The target is a cupin type-2 domain-containing protein from Clostridia, and the sequence below may be only one domain of it. Cupins are a large, varied family built around a small β-barrel.

Target sequence: MGIKILHVDRDYVRIPLVPGGDARAVVWPGMGGKNASLHYVVMKPGQENVPHVHKMSEDIIYVIQGQGVAVDLDQGTEHPFTKGSVIYVPPGIQHTVKATGTEDYIVVGTLAPADTEMYLKAGIKW

The binder is a nanobody, a single antibody domain that reaches its target mainly through three loops, CDR1 to CDR3. It starts out like this:

Starting binder: DVQLQASGGGSVQAGGSLRLSCVASQNLDENWVRGWYRQVPGSQRERVALIFRQFTVYAGSVEGRFTISRDNAKNSIYLQMNNLKPEDSAVYYCRAVRGTAYWGQGTQVTVSS

Numbering simply runs along each chain as shown, so it won't match the usual antibody schemes.

The site on the target mixes strands and loops. It has a greasy patch around Val71 and Leu73, a loop running from Glu48 to Pro51, and acidic residues at Glu48, Asp74 and Glu78, with the basic Lys98 nearby. In the starting model, the binder's CDR2 covers much of this, CDR3 lies along Asp74 to Gly76, and the framework residue Arg47 forms a salt bridge with the target's Asp74.

The structures are computed, and so is every verdict on binding, which is a prediction resting on a modelled interface rather than a measurement. Each round changes the best design so far, and a substitution is kept only if the prediction improves.

### Round 1: V97M

Val97 sits in CDR3 of the binder, where its small greasy side chain rests against the target's Gln75 and Gly76. The substitution swaps it for methionine, which is longer and more flexible but still greasy.

When V97M is introduced, the complex with the target is predicted to be much weaker, so Val97 stays. Met97 still touches Gln75 and Gly76, and the binder's Arg95 even picks up a hydrogen bond to the backbone of the target's Leu73. The contacts therefore don't explain the drop; the extra length may simply fit poorly here.

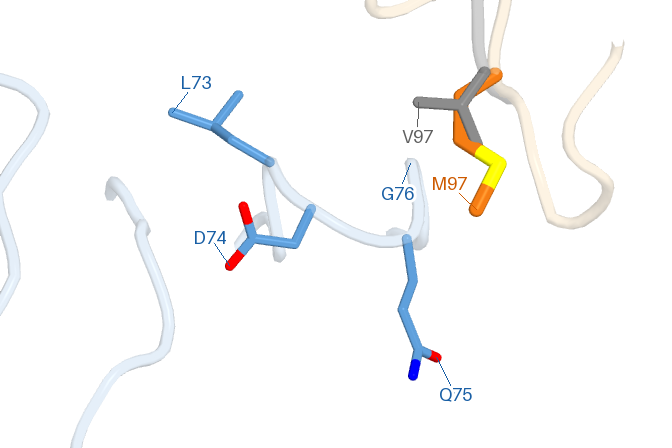
Close-up of V97M near the target's Leu73, Asp74, Gln75 and Gly76, with the old side chain in gray, the new one in orange and the target's residues in blue. The close-ups each come from a single predicted structure, whose polar contacts are dashed; the discussion ignores those that don't recur across predictions.

### Round 2: V57Y

Val57 is at the far end of the binder's CDR2 and leans on the target's Pro51. Tyrosine brings a large aromatic ring with a polar tip.

In the model, V57Y behaves as a compromised binder, and the best design so far is unchanged. Tyr57 leaves Pro51 and lies against the target's Gln94 instead, while the neighbouring Phe55 gains contact with Val50. A likely reason is that the ring is too big to keep valine's place beside the proline.

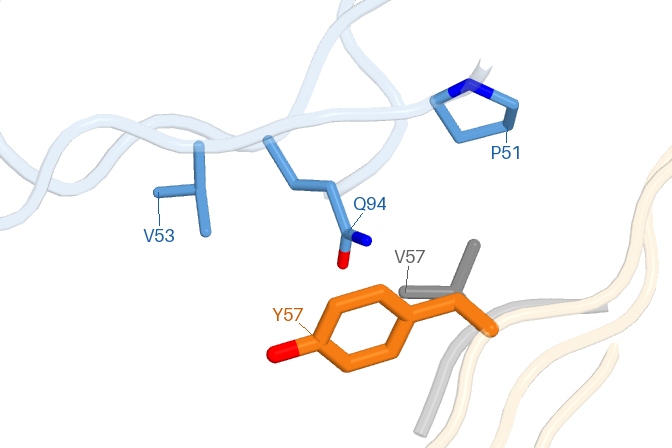
Close-up of V57Y with the target's Pro51, Val53 and Gln94.

### Round 3: F55W

Phe55, also in CDR2, presses its ring against the target's Glu48 and Pro51. Tryptophan is a larger aromatic, and it carries an N–H group that can hydrogen-bond.

Model output for F55W: improved binding to the target. It becomes the best design so far, and Trp55 is carried forward. The new side chain reaches Asn49, Val50 and Pro51 and hydrogen-bonds to Glu48, although the binder's Arg53 gives up its own salt bridge with Glu48. The wider aromatic surface, plus a polar group facing an acid, probably outweighs that loss.

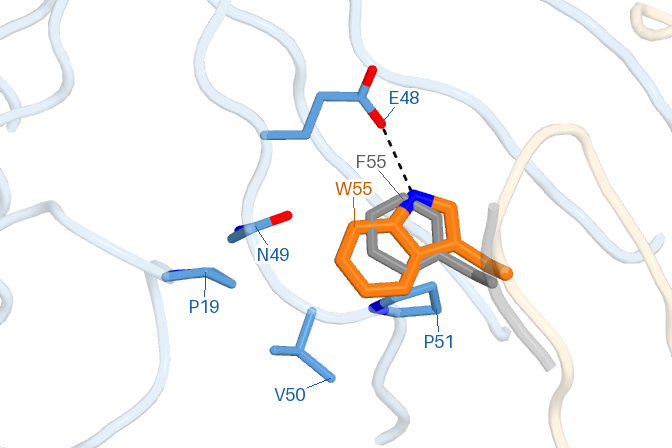
Close-up of F55W with the target's Pro19, Glu48, Asn49, Val50 and Pro51.

### Round 4: N31D

Asn31 is in CDR1, at the edge of the interface, with only a marginal contact to the target's Glu78. Aspartate is nearly the same size but adds a negative charge.

For binding to the target, N31D is predicted to be neutral, and Asn31 is kept. Asp31 now sits close to Glu78, acid near acid, which would normally be unfavourable. Perhaps the contact is too slight for the repulsion to register.

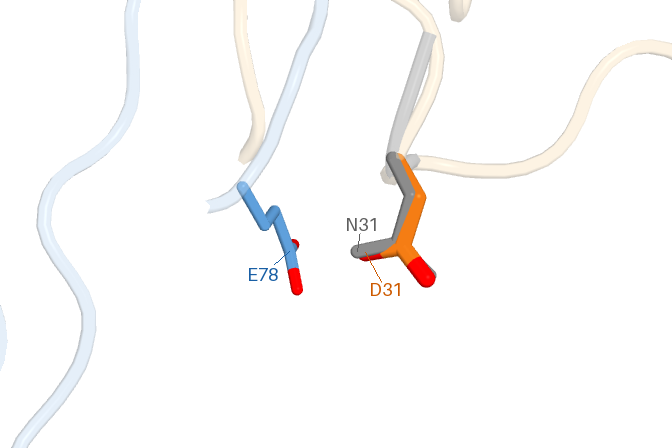
Close-up of N31D with the target's Glu78.

### Round 5: V57L

Back to Val57, which still rests on the target's Pro51. Leucine is one carbon larger and equally greasy, but it branches further from the backbone.

Consider V57L, which is predicted to worsen binding; valine remains. On paper the contacts look good: Leu57 keeps Pro51, Arg53 regains its salt bridge with Glu48, and Trp55 reaches Pro19. They don't account for the result, and the most one can suggest is that leucine's shape suits the spot less well.

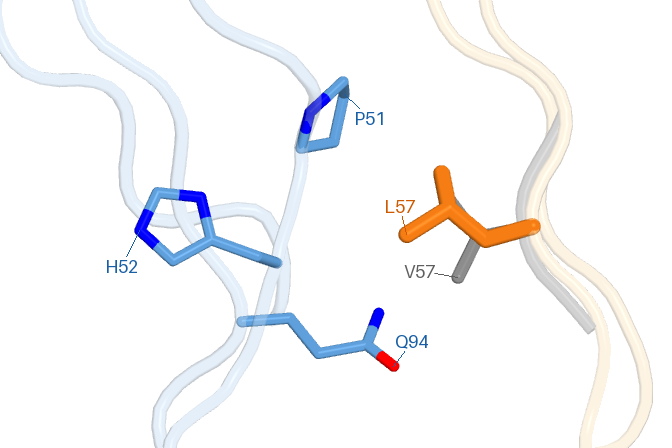
Close-up of V57L with the target's Pro51, His52 and Gln94.

### Round 6: V33M

Val33 is in CDR1 and makes a greasy contact with the target's Leu73. Methionine keeps the greasy character but reaches further.

When V33M is introduced, the complex with the target is predicted to be much weaker, and the substitution is dropped. The model can't settle on how this variant docks, so there are no new contacts to interpret. The longer side chain may not fit between the two proteins.

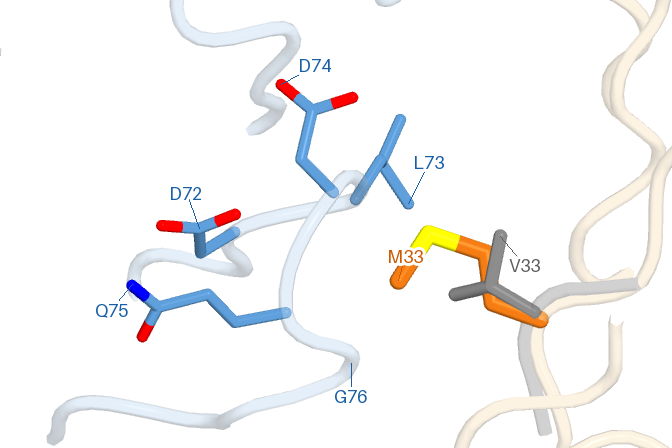
Close-up of V33M, laid onto the earlier design's pose, with the target's Asp72, Leu73, Asp74, Gln75 and Gly76.

### Round 7: F52Y

Phe52 sits in CDR2 with its ring against the target's Val71 and Leu73. Tyrosine is the same ring with a hydroxyl added.

In the model, F52Y behaves as a binder equivalent to the best design so far, which stays as it is. Tyr52 touches the same two residues, and the hydroxyl finds no partner. That fits the idea that the ring does the work here.

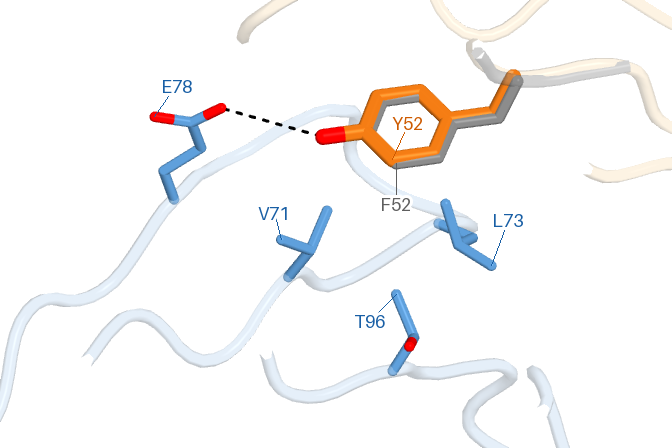
Close-up of F52Y with the target's Val71, Leu73, Glu78 and Thr96.

### Round 8: V33A

Val33 again, with its contact to the target's Leu73. Alanine goes the other way from methionine and trims the side chain to a single methyl.

Model output for V33A: essentially unaltered binding to the target, so Val33 stays. Ala33 has only a faint contact with Leu73, and Gln54 loses its hydrogen bond to Glu48. In exchange, Phe52 reaches Thr96, Arg53 pairs with Glu48 and Trp55 touches Pro19. Those gains may offset the losses.

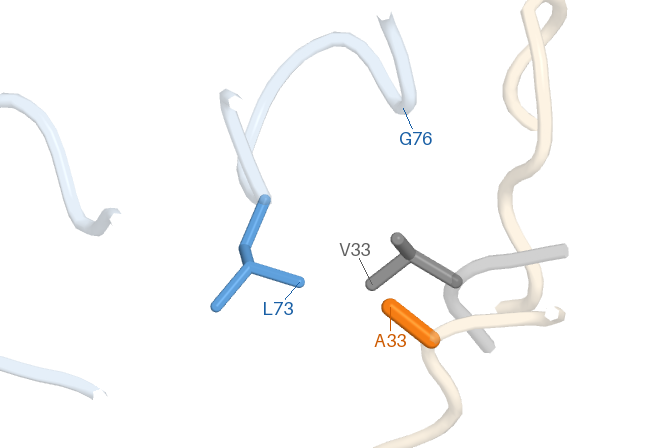
Close-up of V33A with the target's Leu73 and Gly76.

### Round 9: N31H

Asn31 still has just that marginal contact with the target's Glu78. Histidine is larger, has a ring that can hydrogen-bond, and can carry a positive charge.

For binding to the target, N31H is predicted to be beneficial. It is carried forward with Trp55 as the best design so far. His31 both hydrogen-bonds to Glu78 and lies against it. Arg53 switches its salt bridge from Glu78 to Glu48, Phe52 reaches Thr96 and Trp55 touches Pro19. The likely gain is a polar ring that can engage an acid asparagine hardly used.

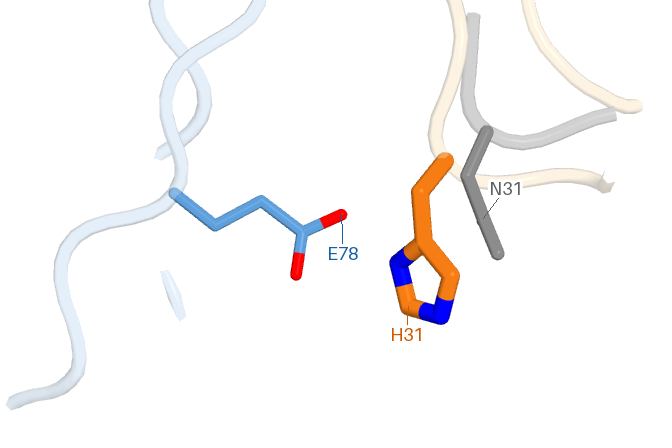
Close-up of N31H with the target's Glu78.

### Round 10: V97H

Val97 in CDR3 still rests on the target's Gln75 and Gly76. Histidine is bulkier and polar.

Consider V97H, which is predicted to worsen binding by a wide margin; valine holds its place. Yet His97 keeps both contacts and adds hydrogen bonds to the backbone of Asp74 and Gln75. Contacts alone would suggest a gain, so the cost must lie elsewhere, possibly in fitting a larger, polar side chain here.

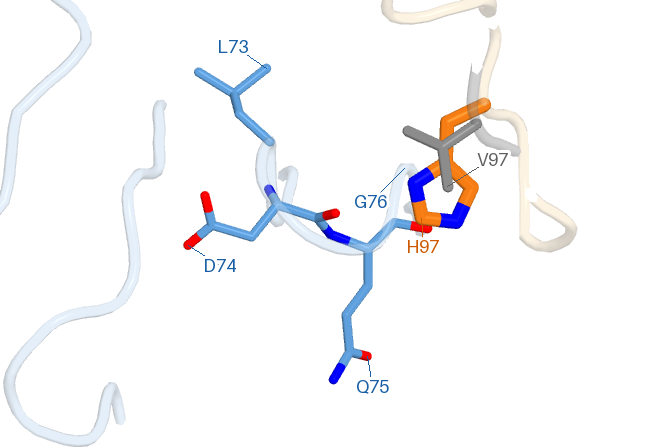
Close-up of V97H with the target's Leu73, Asp74, Gln75 and Gly76.

### Round 11: Q54Y

Gln54, in CDR2, hydrogen-bonds to the target's Glu48. Tyrosine can also hydrogen-bond, but through a much bulkier side chain.

When Q54Y is introduced, the complex with the target is predicted to be weaker, and Gln54 is retained. Tyr54 keeps the bond to Glu48, so the listed contact doesn't explain the loss. The added bulk may be what hurts.

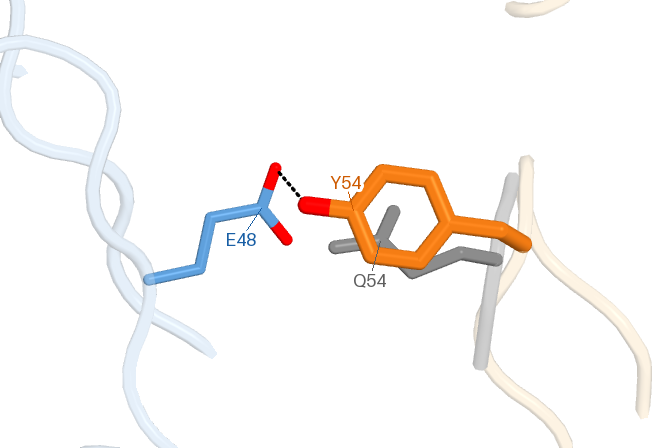
Close-up of Q54Y with the target's Glu48.

### Round 12: V97L

This is Val97 once more, against the target's Gln75 and Gly76. Leucine is the mildest enlargement tried here so far, and it stays fully greasy.

In the model, V97L behaves as a compromised binder, so the best design so far stands. Leu97 holds on to Gln75 and Gly76, but Arg95 loses its hydrogen bond to the backbone of Asp74. That loss may contribute, as may the extra size.

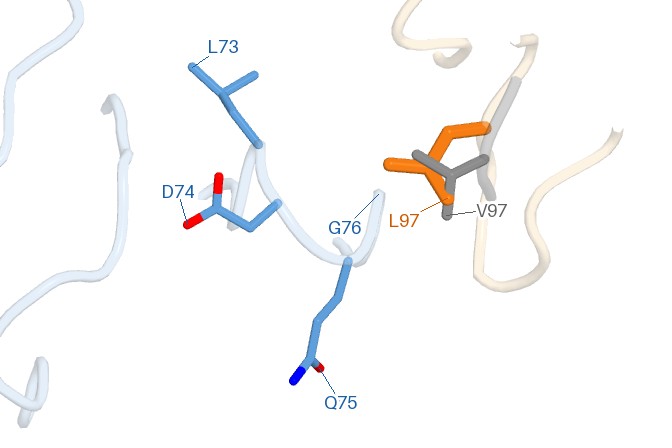
Close-up of V97L with the target's Leu73, Asp74, Gln75 and Gly76.

### Round 13: R53V

Arg53 in CDR2 forms a salt bridge with the target's Glu48, while sitting uncomfortably close to the positive Lys98. Valine removes the charge and most of the length.

Model output for R53V: severely impaired binding to the target. Arg53 stays. Val53 makes no lasting contact with the target, and His31 no longer lies against Glu78. Losing the positive charge opposite Glu48 is the likely main cost.

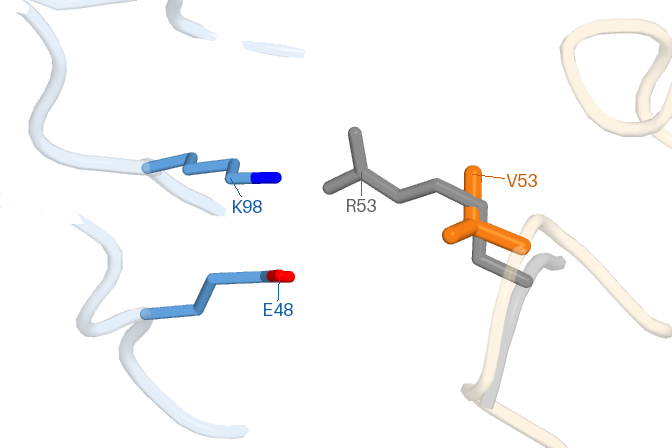
Close-up of R53V with the target's Glu48 and Lys98.

### Round 14: F52A

Phe52 now touches the target's Val71, Leu73 and Thr96. Alanine removes the whole ring.

For binding to the target, F52A is predicted to be strongly detrimental, and Phe52 is kept. The model no longer finds a dependable docked arrangement, so no replacement contacts can be read. Losing so much greasy surface over Val71 and Leu73 is a plausible cause.

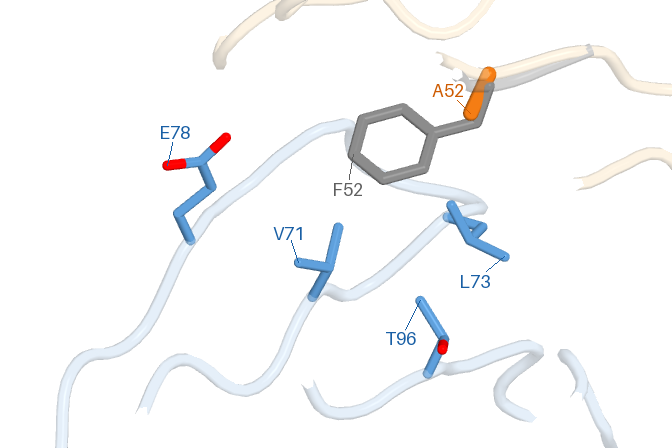
Close-up of F52A, laid onto the earlier design's pose, with the target's Val71, Leu73, Glu78 and Thr96.

### Round 15: V57I

Val57 still leans on the target's Pro51. Isoleucine is as large as leucine, but it branches next to the backbone, as valine does.

Consider V57I, which is predicted to leave binding about where it was; the best design so far doesn't change. Ile57 keeps Pro51 and adds Gln94. Sharing valine's branching may be why it is tolerated, though the additional contact brings no visible benefit.

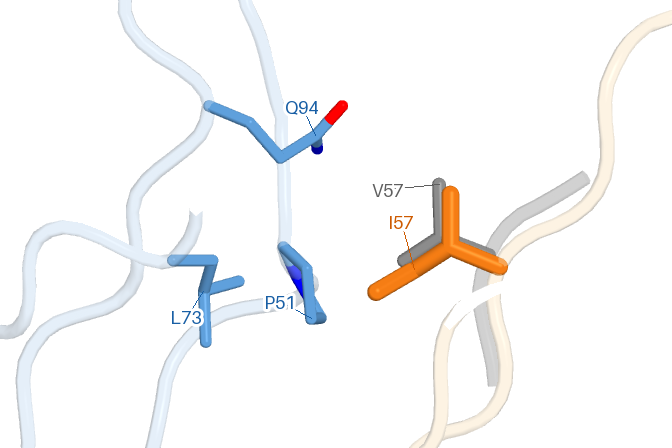
Close-up of V57I with the target's Pro51, Leu73 and Gln94.

### Round 16: V97G

Val97 touches the target's Gln75 and Gly76, as before. Glycine takes the side chain away altogether.

When V97G is introduced, the complex with the target is predicted to be much weaker, and Val97 remains. Only a trace of contact with Gln75 and Gly76 is left, and Phe52 loses Thr96. Val33 gains Gly76 and Arg53 gains a salt bridge with Glu78, but neither rescues the design. The missing greasy side chain is the likely reason.

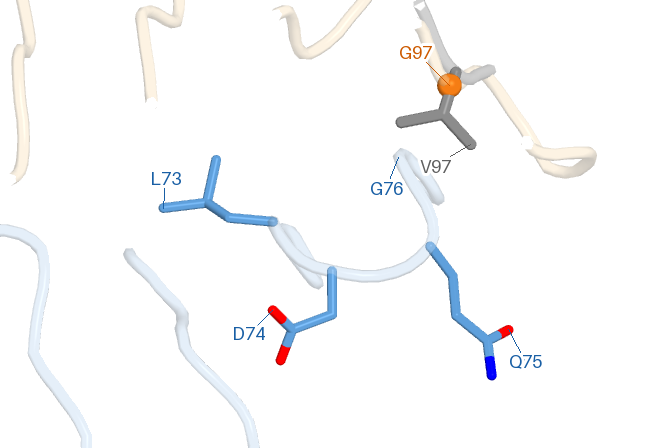
Close-up of V97G with the target's Leu73, Asp74, Gln75 and Gly76.

### Round 17: R53E

Arg53 pairs with the target's Glu48, with Lys98 close by. Glutamate reverses the charge, which could in principle suit Lys98 but not Glu48.

In the model, R53E behaves as a badly compromised binder, and arginine stays. The docked position becomes unreliable, so nothing can be said about new contacts. Setting an acid against Glu48 probably costs more than any attraction to Lys98 returns.

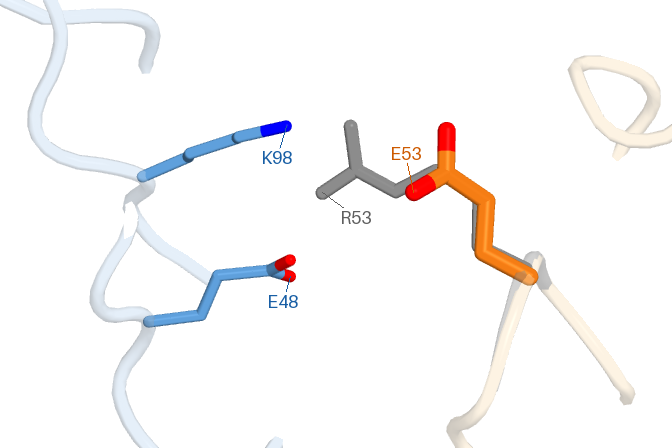
Close-up of R53E, laid onto the earlier design's pose, with the target's Glu48 and Lys98.

### Round 18: V33R

Val33 makes its greasy contact with the target's Leu73. Arginine is long and positively charged, with acidic residues not far away on the target.

Model output for V33R: severely impaired binding to the target, so valine is retained. Again the model gives no trustworthy placement, and no contacts can be read. A long, charged side chain is probably a poor match for a spot facing leucine.

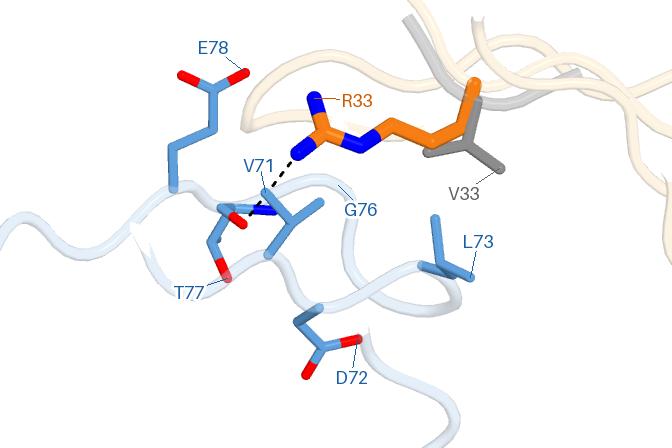
Close-up of V33R with the target's Val71, Asp72, Leu73, Gly76, Thr77 and Glu78.

### Where it ends up

The overall best is the design from round 9, which carries two substitutions relative to the start, F55W and N31H. Each improved the prediction when it was added on its own, and the pair together is predicted to bind better than the starting nanobody.

Final binder: DVQLQASGGGSVQAGGSLRLSCVASQNLDEHWVRGWYRQVPGSQRERVALIFRQWTVYAGSVEGRFTISRDNAKNSIYLQMNNLKPEDSAVYYCRAVRGTAYWGQGTQVTVSS

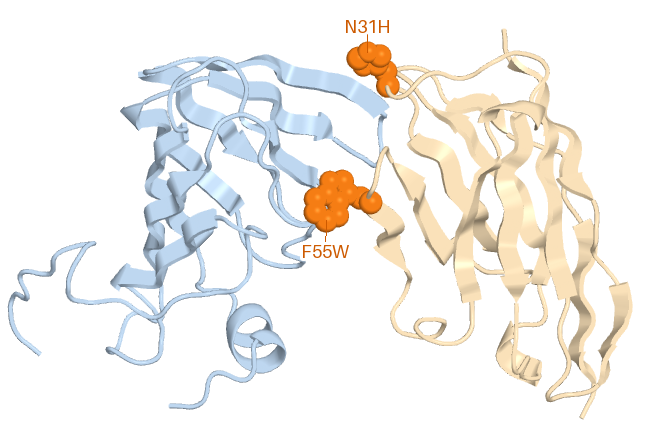
The whole final complex, with the target in pale blue, the binder in pale orange and the side chains that differ from the start as orange spheres.

### What this target wants from a binder

The predictions favor a large aromatic at position 55, where tryptophan beats phenylalanine over the loop from Glu48 to Pro51. They also favor an aromatic at 52 over Val71 and Leu73: phenylalanine and tyrosine score alike, while alanine fails badly.

Charge matters most at 53. Arginine faces Glu48 there, and both a neutral and an acidic replacement are predicted to be far worse. At 31, histidine engages Glu78 and helps, whereas aspartate is no better than asparagine.

Other positions want modest, greasy side chains. Position 97 is the strictest: glycine, leucine, methionine and histidine all lose to valine, even when their contacts look intact. Position 33 accepts valine or alanine but not methionine or arginine. Position 57 takes valine or isoleucine, with leucine and tyrosine worse. At 54, glutamine is favored over tyrosine, the only alternative tried.

So the things to avoid are extra bulk at 33 and 97, loss of the ring at 52, and loss of the positive charge at 53. Several of these substitutions were tried before His31 or Trp55 was in place, so their effects could differ in the final design. It also pays not to judge by contacts alone, since V97H gains hydrogen bonds and is still predicted to bind far worse.